Biochemist: The target is RecO, a DNA repair protein from Chloroflexota, possibly just one domain of it.

Target sequence: MKTFRSFRVEAVVLNHRDFGEADRLLTLYTRQRGKVRAIAKGVRKITSRRAGHLEPFTQVALQLAQGRDLFIITQAETIEPYLPLRDDLVRMGHAAYVVELVDRFTHEDEEAGAATLFHLLTATLSRLASRADPWPALRYFEIRLLDGVGFRPRLFECVRCEEPVRPEDQFFSFGEGGVVCARCGRGDPALQAASMEALKYLRHFQRSEYADAARARPTAGVRAEVERLIQGYLTYLLERTLNAPGFLRKIRGSLSGEEGEDVTGGSVTPP

Starting minibinder: MSQQELYQMFEGVQLFAENMMSDDDPDSQKAGKEFMEISKYHLEKKKNDEEVDEEKLEKDWKEVEEIYKKYKEKKRKKK

The predicted pose of the binder on its target:
């Protein structure tokens, strides 16, 4: 009766929350279909065993059935638990950051590029579970995530004059999504200063395979600068993406339909 | 860890804290609440561009690490 609506996915658990009295609602990033949400029924009755298999950062094989509004998990097998992530709070923090970024930058109705982003996600979790320095794993993930979700930074030509950039200190524009050359950026207080060395590492991470990128040994100062530029751009995009009218209206229309009407926002939303 | 790394860590801990608070295990709920309280304090100050107390930031991260260590020790003994 329901067999034609059942299918198998490989997924990473991004998060979960309680759903009803005995169930959990999982947010999953799947190789086949991108981000989906699914109910794990009765999981709280067998919590000690099943909770371990459906925790965040776990790679799982799932059988999903189409429910009325959500998928339902009918079978689950752990493919990779990434156990070392859980023995070290720093590794757990890195993994949580990575899965949060995947969740924030993806939408449930987008299957294009799912396999590529899934591979980036699982490779990154494996790198974070290893003994290697997490810094290149995190920076590579961030740059390649931006590429995969359509916000690839423009790093080789000025976004304003379109001329190839020179090997010198320049600027980065969050709003324009790329580098601004020294001439075009002169005197613009909205731009981020970007050293030649930081831009060199950003370009390297953008164009190289991980093995080559991971050999980079920037100084602590350059590391901090690269982090500030990438995180600033990510933050800018997250604020802009969340404020997109269609997305906000879809979420708010279901729960508090009056916010889309109130231009001033003095009603149910706090200041 | 750098200041930026610590904030990144607290952002990640906040997600983990939410999941722990949703768990039926009272020890998980308690640890999750402590993680949420500490991370929220620092992330709110960063969001508001408030002056950073680096000593407190580092101290509170060490506290979160210690809470997690004790939490894991309790879970191992229950097995």
């Amino acid at each position: 009766m329901k067999t034609f609506r059942s299918f198998r996915v490989e997924a990473v658990v991004l998060n979960h929350r309680d759903f009803g009295e005995a169930d959990r609602l999982l947010t999953l990033y799947t190789r086949q279909r991108g981000k989906v949400r699914a109910i794990a029924k009765g999981v709280r009755k067998i919590t000690s065993r099943r909770a371990g298999h459906l925790e965040p950062f776990t790679q799982v094989a799932l059988q999903l059935a189409q429910g009325r509004d959500l998928f339902i998990i009918t079978q689950a097998e752990t493919i990779e638990p990434y156990l070392p992530l859980r023995d070290d709070l720093v590794r757990m923090g890195h993994a949580a950051y990575v899965v949060e970024l995947v969740d924030r930058f993806t939408h449930e109705d987008e299957e294009a590029g799912a396999a590529t982003l899934f591979h980036l996600l699982t490779a990154t979790l494996s790198r974070l579970a290893s003994r290697a320095d997490p810094w290149p794993a995190l920076r590579y993930f961030e740059i390649r995530l931006l590429d995969g979700v359509g916000f690839r930074p423009r790093l080789f030509e000025c976004v304003r004059c379109e001329e190839p950039v020179r090997p010198e200190d320049q600027f980065f524009s969050f709003g324009e999504g790329g580098v601004v050359c020294a001439r075009c950026g002169r005197g613009d207080p909205a731009l981020q200063a970007a050293s030649m060395e930081a831009l060199k590492y950003l370009r390297h991470f953008q164009r190289s395979e991980y093995a080559d990128a991971a050999r980079a040994r920037p100084t602590a100062g350059v590391r901090a600068e690269v982090e500030r530029l990438i995180q600033g751009y990510l933050t800018y995009l997250l604020e802009r993406t969340l404020n997109a009218p269609g997305f906000l209206r879809k979420i708010r229309g279901s729960l508090s339909g009056e916010e889309g009407e109130d231009v001033t926002g003095g009603s149910v939303t706090p200041p | 860890m750098s200041q930026q790394e610590l904030y990144q860590m607290f952002e990640g801990v906040q997600l983990f804290a939410e999941n722990m608070m949703s768990d039926d295990d009272p020890d998980s709920q308690k640890a999750g609440k402590e993680f949420m309280e500490i991370s929220k304090y620092h992330l709110e100050k960063k969001k508001n561009d408030e002056e950073v107390d680096e000593e407190k930031l580092e101290k509170d991260w060490k506290e979160v690490e210690e809470i997690y260590k004790k939490y894991k020790e309790k879970k191992r003994k229950k097995k």

Where is the site?

Structural biologist: It spans a helical face, including target L89, M92 and Y97, and neighbouring strands carrying H16 and R24. All structures and binding changes here are computed, and no measurement confirms them. Edited positions are the binder's, and the residues they touch are the target's. Each candidate is compared with the reference, the best design so far.

Biochemist: The first candidate has Q to E at position 4 and E to P at 65. Q4, in helix 1, rests on E227; E65, in helix 3, grazes L89 and V90. Would that be a gain or a loss?

Structural biologist: A large predicted loss, with no reliable binding pose. Glutamate could repel E227 and proline could disrupt helix 3; either might be responsible.

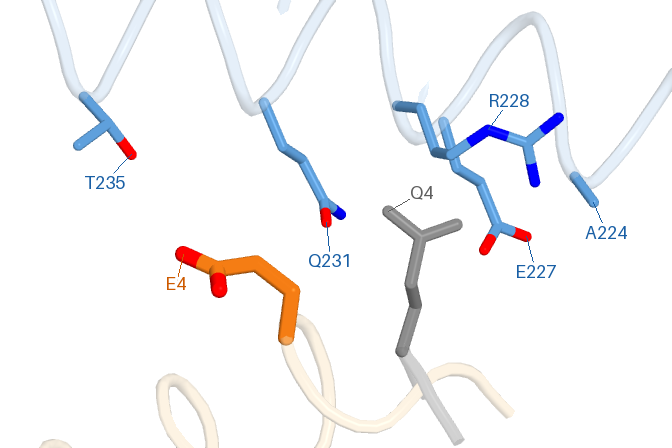
Q to E at position 4 near target E227 and Q231, with the old side chain gray, the new orange and target residues blue. In every panel, a dashed line is a polar contact in that particular model; only those that persist from model to model count as bonds in the text.

Biochemist: Next, L to Y at 15 and N to M at 19, both in helix 1. L15 touches A96, and N19 touches H16. Does this strengthen binding?

Structural biologist: Yes, greatly, in the prediction, so this becomes the reference. Y15 hydrogen-bonds to target N15 and D103 and lies against A96, V99 and E100, while M19 reaches N15, H16 and P56. Tyrosine's ring and hydroxyl seem suited to this partly polar patch, though the edits share the credit.

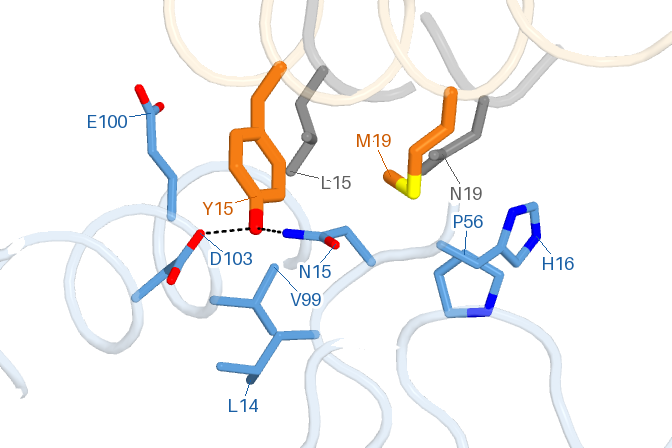
L to Y at 15 and N to M at 19, with target N15, H16, P56 and D103.

Biochemist: Now E to K at 11 and Y to M at 68. E11 sits near the like-charged E100. Y68, in helix 3, hydrogen-bonds to the R86 backbone and contacts D88, L89 and M92. Is this a stronger binder?

Structural biologist: No, it is predicted to be much weaker. K11 meets E100, and M68 keeps L89 and M92 but loses the backbone bond, which may outweigh any relief of repulsion.

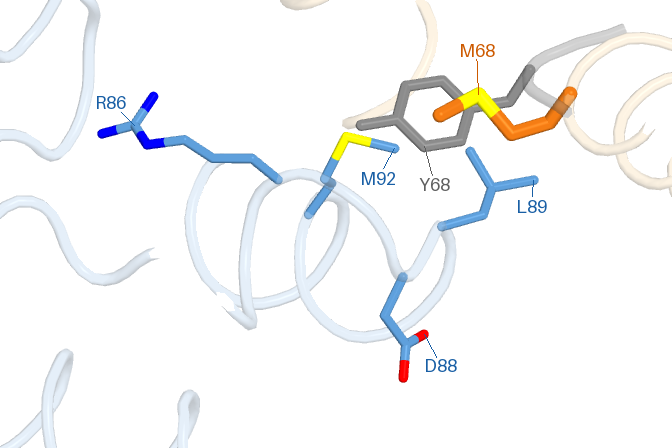
Y to M at 68, with target R86, D88, L89 and M92.

Biochemist: Take E to D at 5 and M to A at 19. E5 lies near E227, and M19 covers N15, H16 and P56. Favourable or unfavourable?

Structural biologist: Strongly unfavourable, as modelled. D5 keeps the charge conflict, and A19 retains only P56. Binder Q8 also loses hydrogen bonds to H94 and R139. Alanine may leave too little against the strand.

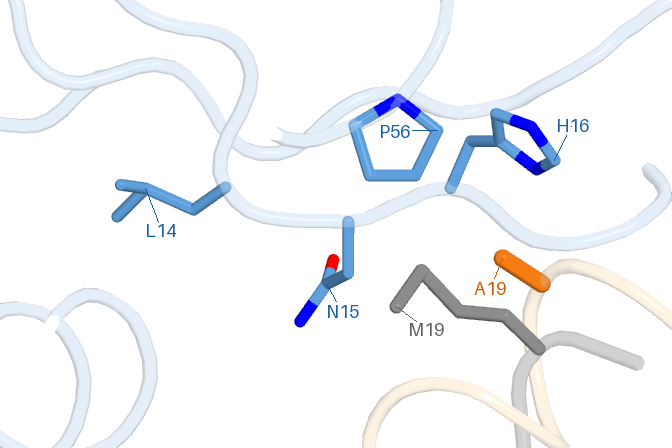
M to A at 19, with target N15, H16 and P56.

Biochemist: What about Q to T at 4, M to S at 9 and Y to M at 68? Q4 touches E227 and bonds to Q231, M9 lies across V90, G93 and H94, and Y68 holds the R86 backbone. Stronger or weaker?

Structural biologist: Far weaker by prediction, with no convincing pose. Trimming several contacting side chains probably removes too much, but their effects cannot be separated.

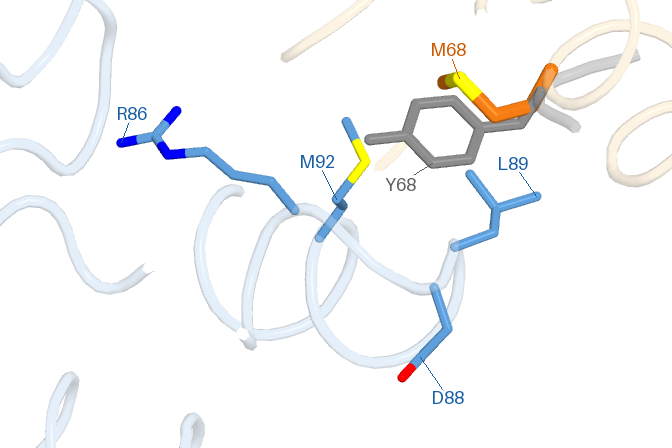
Y to M at 68, with target R86, L89 and M92.

Biochemist: Then E to Q at 11 alone, the glutamate near E100. Is binding increased, decreased or unchanged?

Structural biologist: Increased, the prediction says, and this is the new reference. Q11 settles against Y97. The amide has glutamate's size without its charge, which probably relieves repulsion from E100.

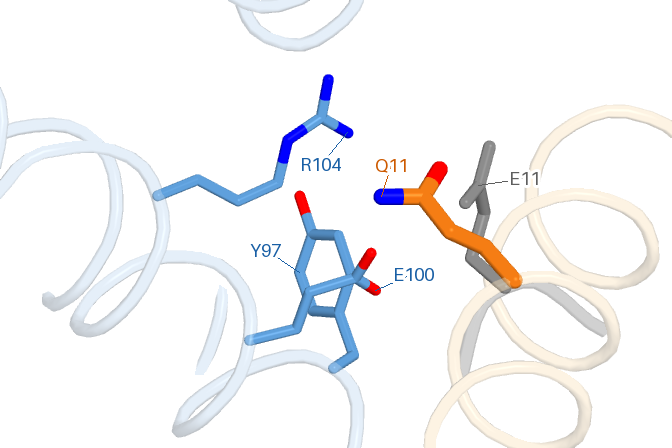
E to Q at 11, with target Y97, E100 and R104.

Biochemist: Consider Q to K at 11, D to Y at 24 and W to M at 61. Q11 touches Y97. D24, in a loop, salt-bridges R44 and bonds through its backbone to the like-charged D18. W61, in helix 3, covers L89 and V90. Gain or loss?

Structural biologist: Neither is predicted, so the reference stays. K11 keeps Y97, Y24 trades the salt bridge for packing on D18 and R44 and a bond to the G20 backbone, and M61 only brushes L89. Effects may cancel. Lysine's tolerance here casts more suspicion on methionine at 68 in the earlier pair.

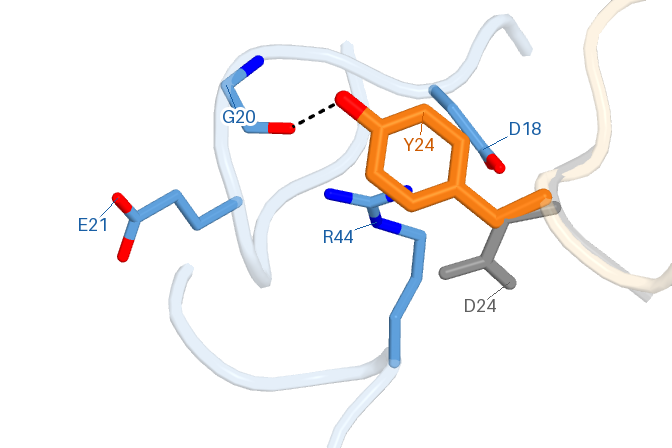
D to Y at 24, with target D18, G20 and R44.

Biochemist: Next come Q to W at 8 and M to L at 19. Q8 lies on Y97 and hydrogen-bonds to R139 and Q231; M19 touches N15 and P56. Does binding strengthen?

Structural biologist: No, predicted binding falls sharply, and the pose shifts. W8 contacts Y97, E100, L101 and L238, while L19 leaves its patch and skims R86 and M92. The bulky indole may force the move, though it is not tested alone.

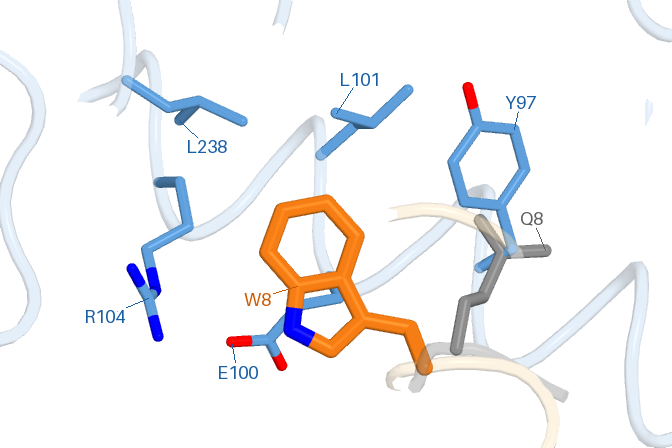
Q to W at 8, with the old binder laid onto the new pose, near target Y97, E100 and L101.

Biochemist: Now just Y to K at 15. The tyrosine bonds to target N15 and D103 and packs against V99 and E100. Is this variant stronger?

Structural biologist: No, much weaker in the model. K15 touches only E100, and both hydrogen bonds go. Even beside acidic residues, a positive charge apparently cannot replace the ring and hydroxyl.

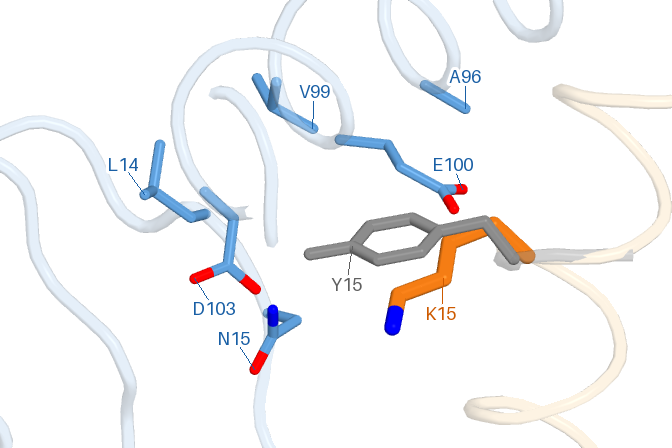
Y to K at 15, with target N15, V99, E100 and D103.

Biochemist: How about V to A at 13, V to I at 64 and Y to F at 68? Both valines touch L89, as does Y68, which also bonds to the R86 backbone. Favourable or not?

Structural biologist: Predicted to be very unfavourable. A13 has no lasting contact, I64 hardly reaches L89, and F68 still packs but lacks the bonding hydroxyl. Looser packing, the missing bond or both could explain it.

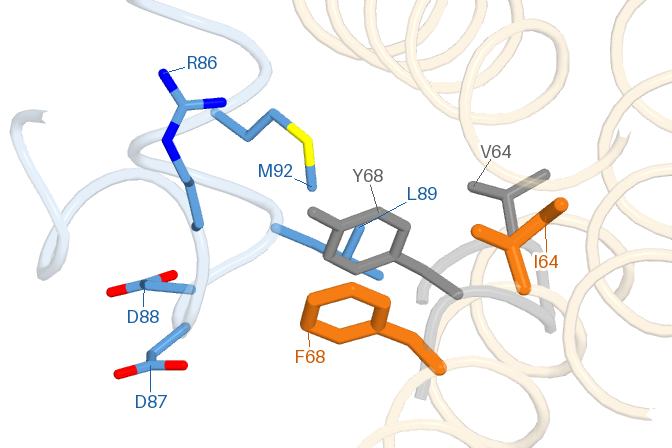
Y to F at 68 and V to I at 64, with target R86, L89 and M92.

Biochemist: Then E to A at 5, near E227, and E to D at 65, which rests on L89. Stronger or weaker?

Structural biologist: Neither; the predictions are about equal, and the reference is kept. A5 removes the charge conflict but scarcely touches E227, and D65 still meets L89. Neither glutamate seems essential.

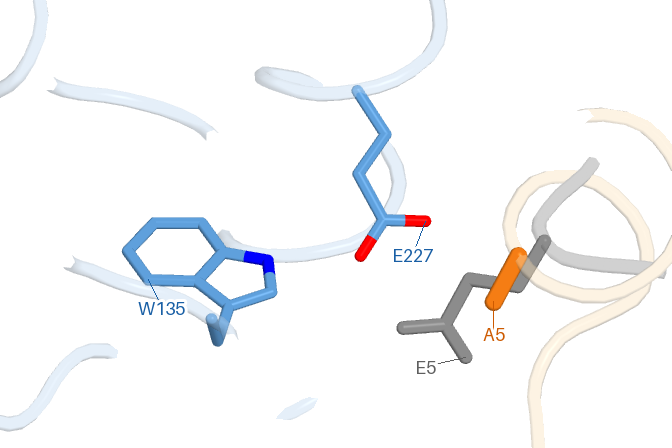
E to A at 5, with target W135 and E227.

Biochemist: Take F to Y at 16 and M to T at 19. F16, in helix 1, sits on F57 and M92, and M19 on N15 and P56. How would you classify the effect?

Structural biologist: Predicted binding is increased, and both edits carry forward. Y16 adds P56 to its contacts, while T19 lies against target H16 and hydrogen-bonds to its backbone. Plausibly tyrosine takes over the P56 packing as threonine's hydroxyl engages the strand, a bond alanine's side chain cannot make.

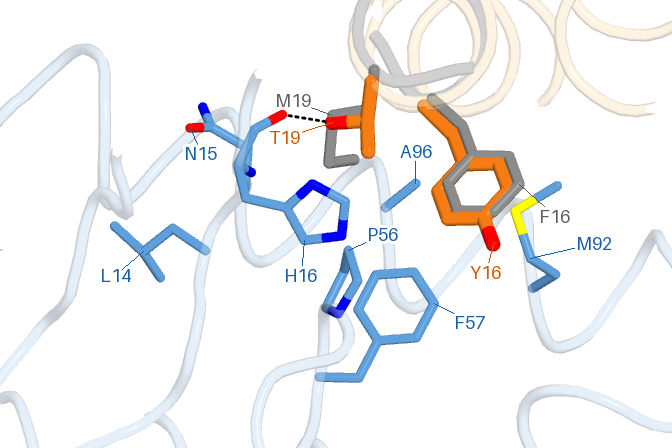
F to Y at 16 and M to T at 19, with target H16, P56, F57 and M92.

Biochemist: Would M to F at 9, where methionine spans V90, G93 and H94, be a gain or a loss?

Structural biologist: A predicted loss. F9 touches L89 and G93, giving up V90 and H94, and binder Q11 loses its bond to E100. A rigid ring probably fits this spot less well than an aliphatic chain.

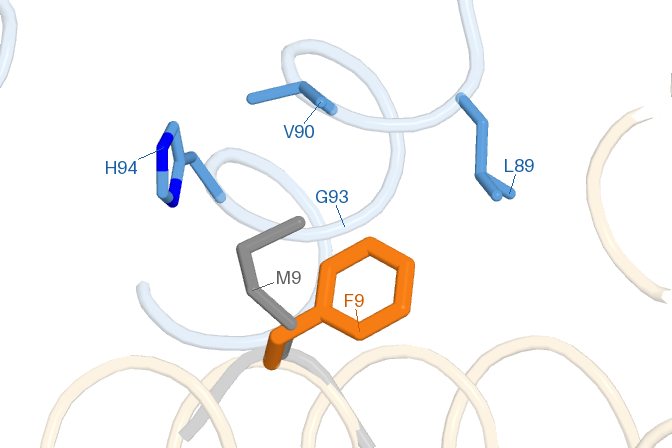
M to F at 9, with target L89, V90, G93 and H94.

Biochemist: Now Q to D at 4, G to K at 12 and E to F at 65. Q4 grazes E227 and Q231, G12 lightly touches G93, A96, Y97 and E100, and E65 meets L89. Is binding strengthened?

Structural biologist: No, it is predicted to be far weaker, and no dependable pose emerges. Lysine may not fit where glycine faces the target helix, though aspartate near E227 is also suspect.

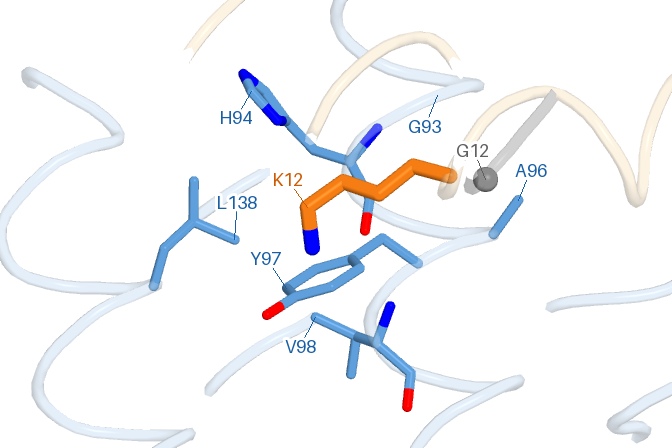
G to K at 12, with the variant laid onto the earlier design's pose, near target G93, A96 and Y97.

Biochemist: Is D to N at 24 a stronger binder? That aspartate pairs with R44 but sits close to D18.

Structural biologist: No, it is modelled as equivalent, leaving the reference unchanged. N24 lies against R44 and bonds to its backbone. Losing attraction and repulsion together may balance out.

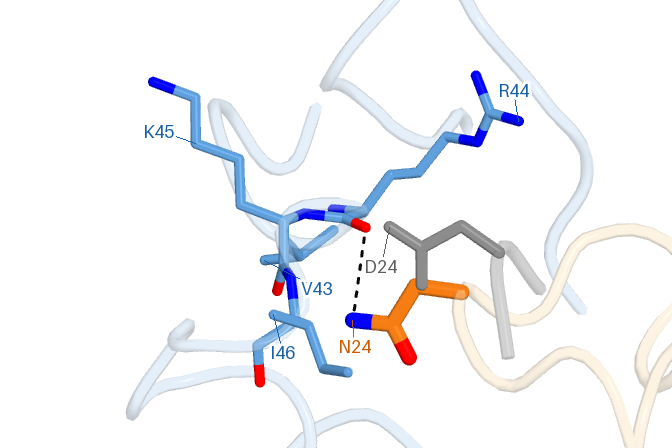
D to N at 24, with the old binder laid onto the new pose, near target R44, K45 and I46.

Biochemist: Consider Q to L at 8, M to L at 9 and S to K at 22, all in helix 1. Q8 touches Y97 and bonds to R139 and E142, M9 covers V90, G93 and H94, and S22 meets R17. Favourable or unfavourable?

Structural biologist: Favourable by prediction, making this the reference. L8 keeps Y97 without the hydrogen bonds, L9 keeps methionine's partners, and K22 retains R17 and adds a backbone-to-backbone bond with D18. Binder E5 gains a bond to H94, while T19 loses its own to H16. Leucines may suit this face and stabilise the helix, but no edit is isolated.

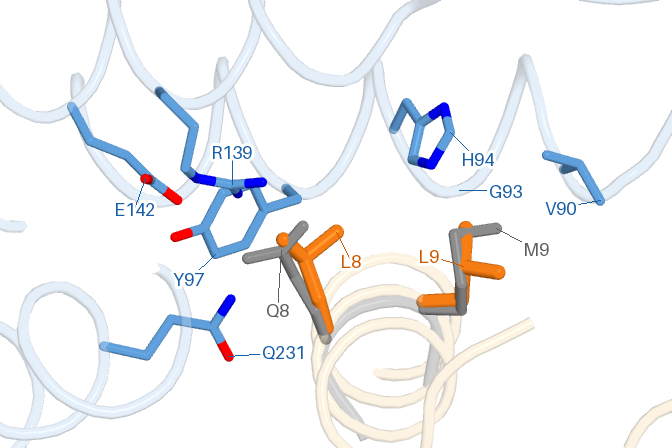
Q to L at 8 and M to L at 9, with target V90, G93, H94 and Y97.

Biochemist: And G to A at 12 with K to H at 47? G12 skims G93, A96 and Y97; K47, in helix 2, just reaches E239. Stronger or weaker?

Structural biologist: Much weaker, as computed. A12 presses on G93 and A96, H47 bonds to the R252 backbone, and binder Q11 loses its Y97 contact and E100 bond. Even a methyl may wedge the helices apart, although histidine could contribute.

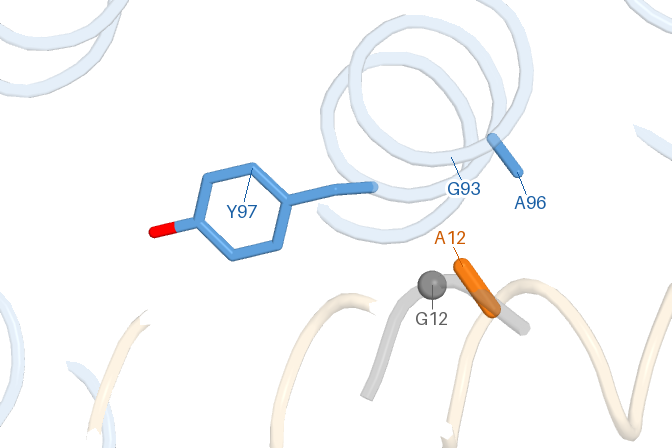
G to A at 12, with target G93, A96 and Y97.

Biochemist: Which design is best overall?

Structural biologist: The current reference, carrying L8, L9, Q11, Y15, Y16, T19 and K22. Its modelled interface is confident, and it is predicted to bind far better than the start.

Its sequence: MSQQELYLLFQGVQYYAETMMKDDDPDSQKAGKEFMEISKYHLEKKKNDEEVDEEKLEKDWKEVEEIYKKYKEKKRKKK

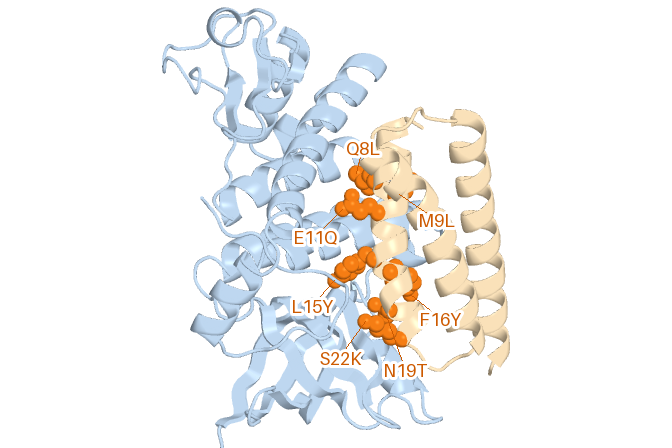
The final complex, target pale blue and binder pale orange, with side chains that differ from the start as orange spheres.

Biochemist: So what does this target want?

Structural biologist: The predictions favor binder helix 1 lying close along the target, with aliphatic side chains at 8 and 9, glutamine at 11 beside E100, and tyrosine at 15 bonding to N15 and D103. Tyrosine at 16 with threonine at 19 suits the patch around target H16, P56 and F57. They also favor keeping G12, the valines at 13 and 64 against L89, and Y68 bonded to the R86 backbone, though that evidence comes from combined edits. Binder positions 5 and 24 look tolerant.

Single edits argue against glutamate at 11, lysine at 15 and phenylalanine at 9. Less certainly, avoid acids at 4, tryptophan at 8, any side chain at 12 and proline within helix 3.